# Binder substitutions at the surface of Coq10

The target is the mitochondrial coenzyme Q-binding protein Coq10 of Schizosaccharomyces pombe.

Target sequence: MAFRCTLRRLECYRASRLMPYKPSFLFSLISNVNEYERFVPFCQKSKVTEYDPKTGYPTKADLTVGFKGLCETFDSKVVCDPVALTVLADASHHRLFRRLKTHWSIEEASRGRVRVDLEVDFEFASKLHGMMSKFVGSSVASEIIQGFVQQAKIKHKLESENEK

Starting minibinder: NGDDDDRERRRRLLRIYAYIILVHLVDGNMSEEEKKRKLRFAVEDLSPDTRRRMLRAMDEFLADVRASGEDLTDDDKRMVDQARRVIREVLAE

Here is the predicted structure of the unmutated complex.
Amino acid sequence: MAFRCTLRRLECYRASRLMPYKPSFLFSLISNVNEYERFVPFCQKSKVTEYDPKTGYPTKADLTVGFKGLCETFDSKVVCDPVALTVLADASHHRLFRRLKTHWSIEEASRGRVRVDLEVDFEFASKLHGMMSKFVGSSVASEIIQGFVQQAKIKHKLESENEK
Amino acid sequence: NGDDDDRERRRRLLRIYAYIILVHLVDGNMSEEEKKRKLRFAVEDLSPDTRRRMLRAMDEFLADVRASGEDLTDDDKRMVDQARRVIREVLAE
Repeated sequence: MAFRCTLRRLECYRASRLMPYKPSFLFSLISNVNEYERFVPFCQKSKVTEYDPKTGYPTKADLTVGFKGLCETFDSKVVCDPVALTVLADASHHRLFRRLKTHWSIEEASRGRVRVDLEVDFEFASKLHGMMSKFVGSSVASEIIQGFVQQAKIKHKLESENEK
Repeated sequence: NGDDDDRERRRRLLRIYAYIILVHLVDGNMSEEEKKRKLRFAVEDLSPDTRRRMLRAMDEFLADVRASGEDLTDDDKRMVDQARRVIREVLAE
């Protein structure tokens, strides 16, 4: 009984985009968790709460997600790997999700193109929450990565203008 | 085709918003009256047609959850039944 409920509580959603920017530029955007509120749909506030003093990358962050007063805050451990070009976020225990993991990865694909992958893994607190996630399916990952595409475009333009 | 992409994106965003609402409507820490008040506020800026379609889709989905949720606890069943009452009351307004 309990084992069956636990197995039904796991969902994984993926999205990918090919983008015409340098891997280091894309990694700088994904690792800058303070700015997630600019591109993550329904993210009202994002705040890095701890940094690695040796690397300067985030190690903990709080994201508040919702709209019109229907909001939840997720406390996450963050691991940024500038060699593997990955950013992992793993939310602490929350009343709605036992665990919520996001995994960004960046890989060169073809000449001038870079593939950005986003994976969102949910472990739900109950069977009810797991069943309810079917309402949205993969839309969450798709909209996060679409917001990232727009943010990358904005930031790339700004960097190009500043270098002049 | 940019118009189809924009329409599809709006549909996905509205679906995500409805999911956020649904998650809060099954919250055991809010009273039924507080849920109703929050739902009215959450949907007040939607056009009447969009609001009706969203609330109906949410209620129909919860009906499916209730019908197929043989392993749901009694508390979960009660929360779904309460959420459906809240949705139906706001839909009737």

Every structure and binding outcome here is a computational prediction, not a measurement.

## The first helix and its neighbours

Round 1 makes three binder substitutions: p.Ile20Asp, p.Phe41Tyr and p.Asp76Met. On the target, Ile20 rests against Phe42 and Gly66, Phe41 against Lys68, and Asp76 against Leu128. Consider this trio, which tends to leave predicted binding alone. Asp20 only grazes the target and Tyr41 lacks its predecessor's backbone hydrogen bond, while Met76 adds target Lys127, so losses and gains may cancel. The starting design remains the template, the best design so far.

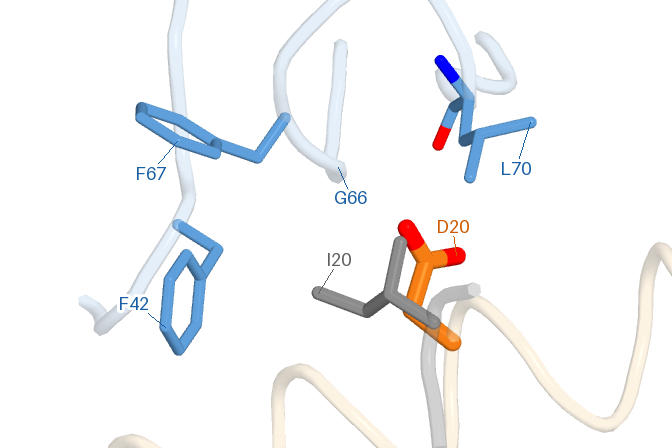
Binder p.Ile20Asp, with the old side chain gray, the new one orange, and target Phe42, Gly66, Phe67 and Leu70 blue. Each close-up shows one of several predicted models, with close polar atoms joined by dashes; the text follows the consensus of the predictions, so the two can differ.

Round 2 combines p.Arg9Asn, p.Val23Phe and p.Met58Val. Arg9 forms a salt bridge with target Glu143, Val23 touches target Leu96, and Met58 skims target Phe135. In this variant, predicted recognition of the target about equals the template's. Phe23 additionally reaches target Phe97, Phe124 and His129, and Val58 settles against Phe135. The added packing may offset the bridge that Asn9 cannot make.

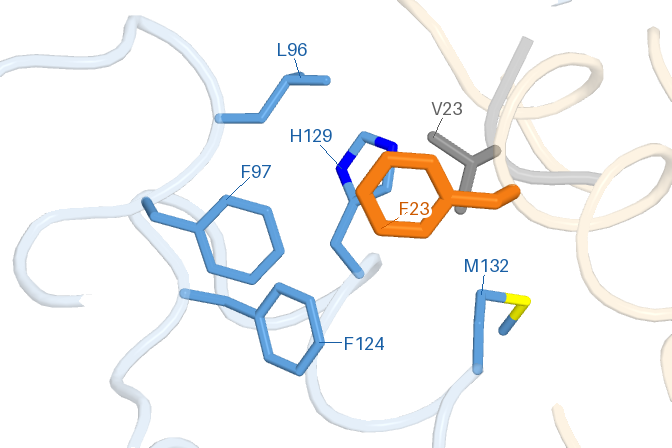
Binder p.Val23Phe beside target Leu96, Phe97, Phe124 and His129.

Round 3 tests p.Arg15Ile alone. Arg15 lies against target Phe135 and hydrogen-bonds to its backbone. With isoleucine, computed binding comes out about level with the template. Ile15 keeps only the packing, which suggests that the hydrogen bond is dispensable.

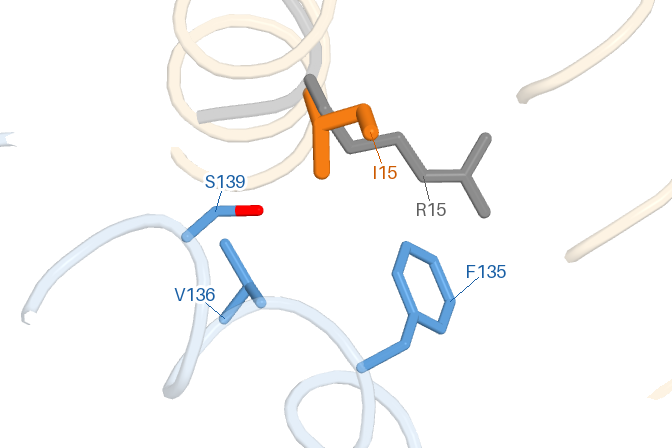
Binder p.Arg15Ile beside target Phe135, Val136 and Ser139.

Round 4 makes p.Phe41Glu in the second helix, where Phe41 meets target Lys68 through packing and a backbone hydrogen bond. In this model, the binder appears no better or worse at binding. Glu41 hardly reaches Lys68: a nearby opposite charge does not guarantee a salt bridge.

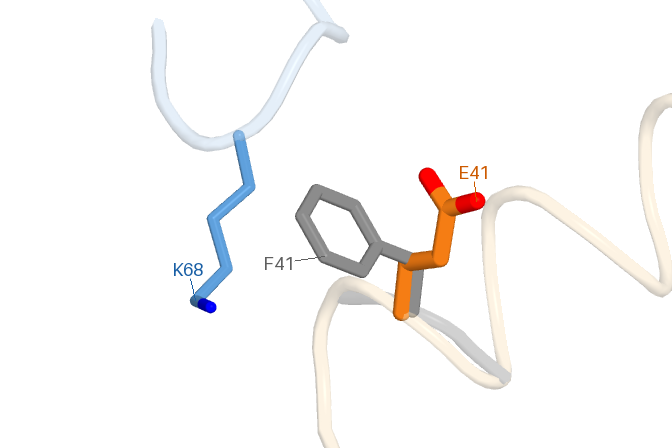
Binder p.Phe41Glu beside target Lys68.

## Around target Met132, Lys68 and Leu70

Round 5 brings p.Tyr19Phe, p.Phe41Tyr and p.Ser68Glu. Tyr19 sits among target Met132, Ser133, Phe135 and Val136, Phe41 meets target Lys68, and binder Ser68 brushes target Met131. Introducing these substitutions increases predicted affinity, and all three enter the template.

Phe19 exchanges target Phe135 for Phe124, Tyr41 stays against Lys68, and binder Glu68 finds no lasting partner. Removing a hydroxyl at position 19 plausibly suits this largely nonpolar patch, although the round does not isolate that change.

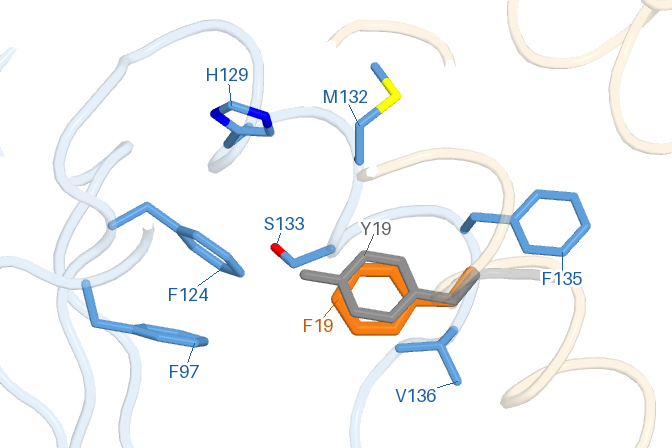
Binder p.Tyr19Phe among target Phe124, Met132, Ser133, Phe135 and Val136.

Round 6 applies the reversion p.Tyr41Phe to the ring lying against target Lys68. Consider this substitution, which tends to leave modelled binding unchanged. Phe41 regains its backbone hydrogen bond without evident benefit, so the previous gain probably comes from the other substitutions. The template keeps Tyr41.

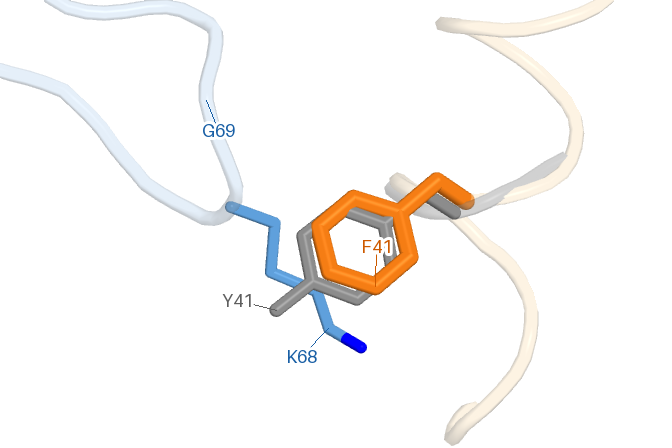
Binder p.Tyr41Phe beside target Lys68 and Gly69.

Round 7 joins p.Tyr17Arg, p.Val23Arg and p.His24Met. Tyr17 touches target Phe42 and Phe67, Val23 target Leu96 and His129, and His24 target Leu70 and Glu72. In this variant, computed recognition roughly matches the template's. Arg17 keeps both aromatic partners. Met24 loses the hydrogen bond to Glu72 while Arg23 forms a salt bridge to it, perhaps an even trade.

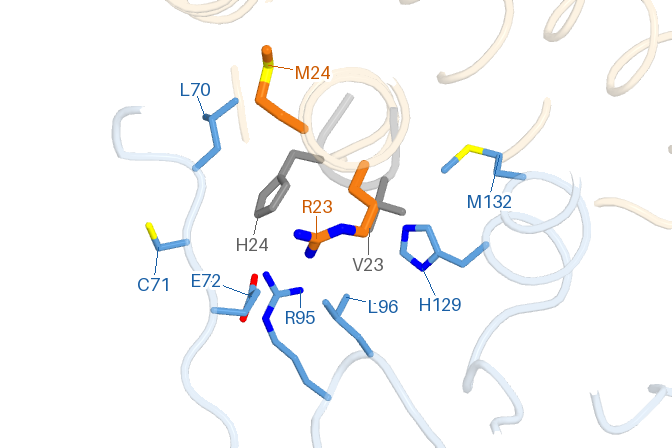
Binder p.Val23Arg and p.His24Met near target Leu70, Glu72, Leu96 and His129.

Round 8 tests p.Leu22Met, where leucine contacts target Met132 and Phe135. With methionine, predicted binding comes out slightly stronger, and Met22 joins the template. It retains only Phe135, while elsewhere binder Arg9 gains a hydrogen bond to target Gln150. A flexible, unbranched chain may fit more easily, but the local contacts do not explain the small gain.

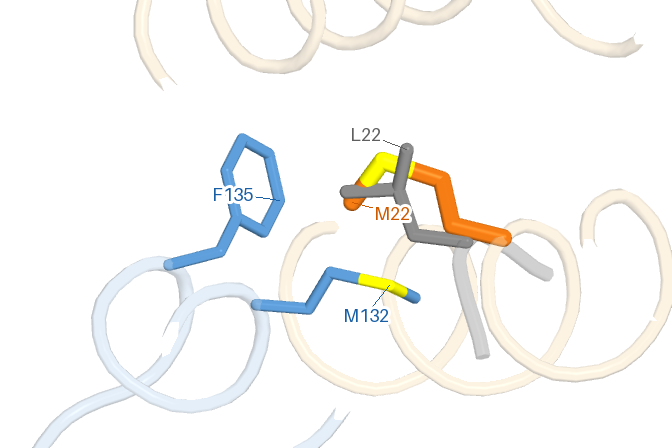
Binder p.Leu22Met beside target Met132 and Phe135.

Round 9 combines p.Asp4Pro, p.Met22Leu and p.His24Met. Asp4 has no persistent target partner, Met22 touches target Phe135, and His24 target Leu70. In this model, the combination appears to leave the binder worse at binding. Leu22 regains target Met132, Met24 keeps Leu70, and Pro4 stays clear of the interface. Undoing Met22 may contribute, as may proline's constraint on the helix backbone, but the contacts single out no cause.

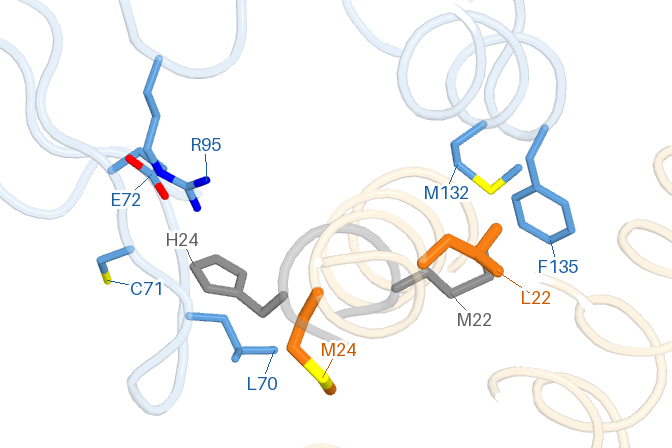
Binder p.His24Met and p.Met22Leu near target Leu70, Glu72, Met132 and Phe135.

## Target Glu143 and the charged edges

Round 10 brings p.Arg9Tyr, p.Phe19Met and p.Leu72Phe. Arg9 engages target Glu143, Gln146 and Gln150, Phe19 occupies the patch by target Phe124, and binder Leu72 covers target Lys127, Leu128 and Met131. Introducing the three lowers predicted affinity. Phe72 keeps the same partners, but Tyr9 gives up the salt bridge and hydrogen bond, and Met19 no longer reaches Phe124. Either loss could matter.

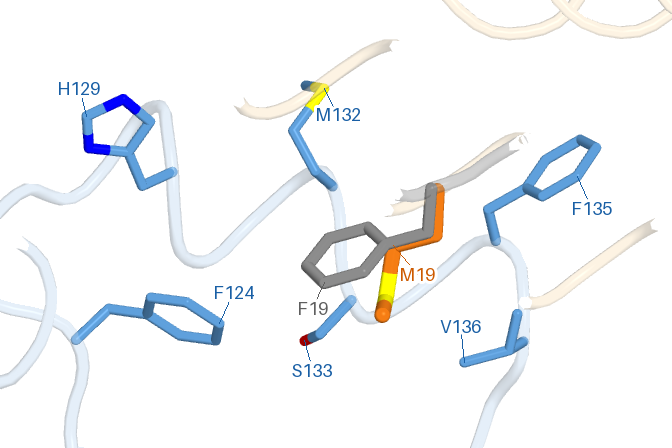
Binder p.Phe19Met among target Phe124, Met132, Ser133 and Val136.

Round 11 makes p.Tyr41Gln, removing the ring that rests on target Lys68. Consider this change, which tends to leave predicted binding where it is. Gln41 makes only glancing contact, again suggesting that a ring here contributes little.

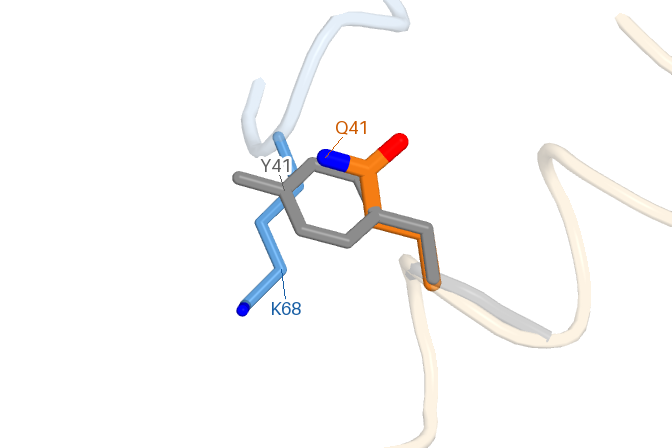
Binder p.Tyr41Gln beside target Lys68.

Round 12 joins p.Arg9Glu, p.Val23Asn and p.Val65Met. Arg9 pairs with target Glu143, Val23 touches target Leu96 and His129, and binder Val65 meets target Met131. In this variant, modelled recognition is poorer than the template's. Asn23 adds a backbone hydrogen bond with target Arg95, and Met65 adds target Leu128 and Met132. However, Glu9 puts negative charge beside Glu143, and binder Phe19 loses target Phe124. Repulsion and lost ring packing may outweigh the additions.

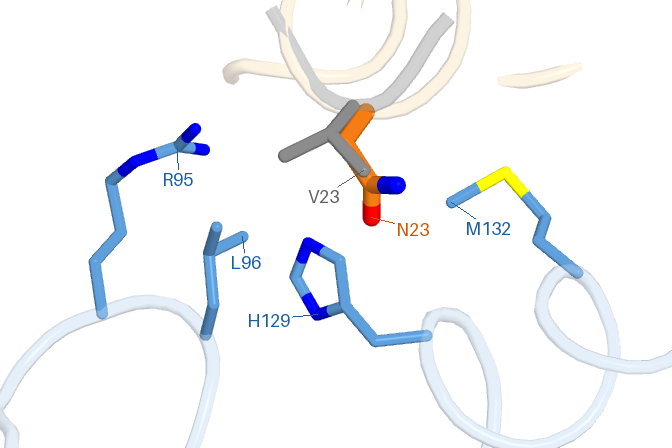
Binder p.Val23Asn beside target Arg95, Leu96 and His129.

## Between target Phe42 and Phe135

Round 13 combines p.Leu13Asn, p.Arg15Met and p.Lys38Leu. Leu13 lies against target Pro41 and Glu143, Arg15 against target Phe135, and Lys38 against target Leu70. With these substitutions, computed binding comes out weaker. Met15 and Leu38 preserve their packing, though Met15 lacks arginine's hydrogen bond. Asn13 trades packing for a hydrogen bond to Glu143, which loses its bridge to binder Arg9. Since position 15 tolerates isoleucine, polarity at position 13 is a plausible, unproven cause.

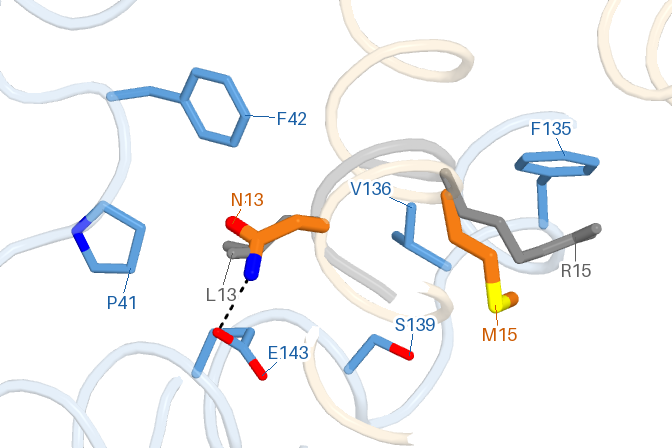
Binder p.Leu13Asn and p.Arg15Met near target Pro41, Phe135 and Glu143.

Round 14 tries p.Tyr17Arg, p.Met22Leu and p.Lys38Arg. Tyr17 contacts target Phe42 and Phe67, Met22 target Phe135, and Lys38 target Leu70. In this model, the binder appears to bind about as well as before, and the template stands. Each replacement keeps those partners, the arginines probably because their long side chains offer packing surface as well as charge.

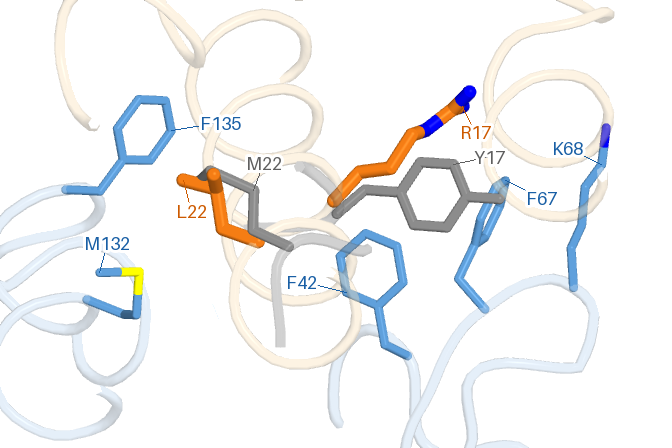
Binder p.Tyr17Arg and p.Met22Leu near target Phe42, Phe67 and Phe135.

Round 15 brings p.Ile20Trp, p.Val23Leu and p.Asp71Tyr. Ile20 touches target Phe42 and Gly66, Val23 meets target Leu96 and His129, and Asp71 forms a salt bridge with target Lys127. Introducing this set decreases expected affinity. Trp20 leaves Phe42 and reaches target Val65, Glu72, Phe74 and Phe97, Leu23 also shifts toward Phe97, and Tyr71 loses hold of the target. Extra bulk may disturb the helix's fit, or the missing bridge may be costly.

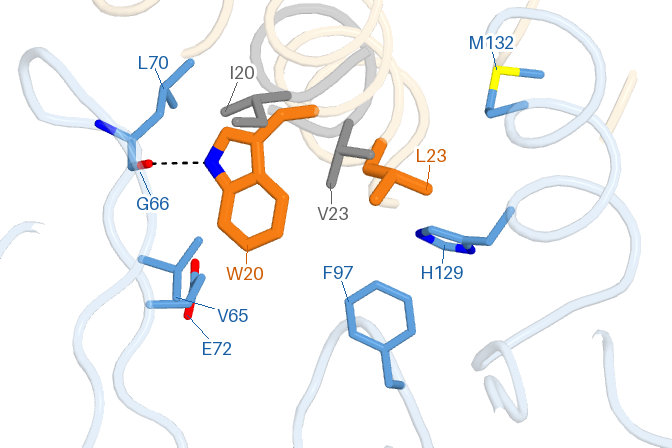
Binder p.Ile20Trp and p.Val23Leu near target Val65, Gly66, Glu72, Phe97 and His129.

Round 16 combines p.Arg15Lys, p.Val23Arg and p.Phe61His. Arg15 hydrogen-bonds to target Phe135, Val23 touches target Leu96 and His129, and Phe61 lies across target Met132, Lys134 and Phe135. Consider this combination, which tends to improve predicted binding and becomes the template.

Lys15 keeps only packing against Phe135. Arg23 retains valine's neighbours and forms a salt bridge with target Glu72, despite the positive charge of target Arg95 nearby. His61 loses Lys134 but hydrogen-bonds to the backbone of Met132. Both new polar links may help, but neither is isolated, and the same bridge accompanies no gain in round 7.

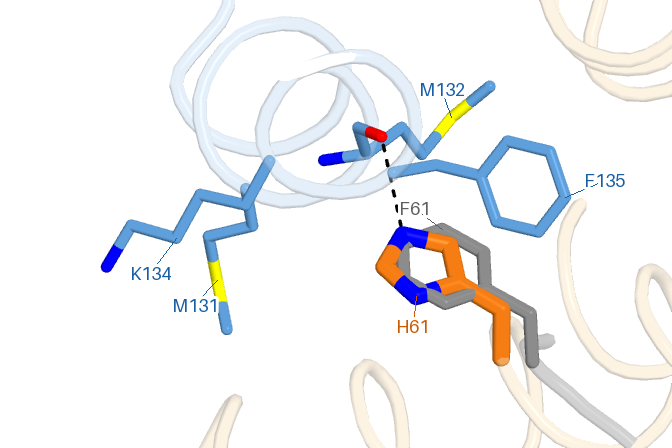
Binder p.Phe61His beside target Met131, Met132, Lys134 and Phe135.

## The whole interface

The best design carries p.Arg15Lys, p.Tyr19Phe, p.Leu22Met, p.Val23Arg, p.Phe41Tyr, p.Phe61His and p.Ser68Glu. Its predicted binding is far better than the starting design's, and its interface is modelled with confidence.

Final sequence: NGDDDDRERRRRLLKIYAFIIMRHLVDGNMSEEEKKRKLRYAVEDLSPDTRRRMLRAMDEHLADVRAEGEDLTDDDKRMVDQARRVIREVLAE

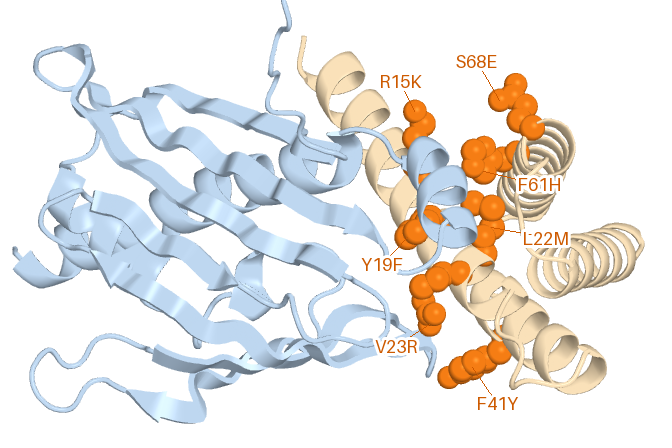
The final complex, with the target pale blue, the binder pale orange, and side chains that differ from the start as orange spheres.

The predictions favor a first helix with a largely nonpolar face. Binder Leu13, Ile16 and Ile20 cover target Phe42, Phe19 sits among target Phe124, Met132 and Val136, and methionine is slightly preferred at position 22, against target Phe135. Beyond that helix, binder Leu72 and Val80 cover target Leu128.

Around this face, they favor complementary polar groups: Arg9 and Arg12 for target Glu143, Arg23 for target Glu72, Glu44 and Asp45 for target Lys68, Asp71 for target Lys127, and His61 for the backbone of target Met132. Binder positions 15, 17 and especially 41 appear tolerant of change.

They argue against an acid at binder position 9, a small polar residue at 13, losing the ring at 19, great bulk at 20 and losing the acid at 71. Each of these warnings comes from a combination of substitutions, so each is tentative. Overall, the predictions favor side chains matched to their patch of the target over those that simply touch more of it.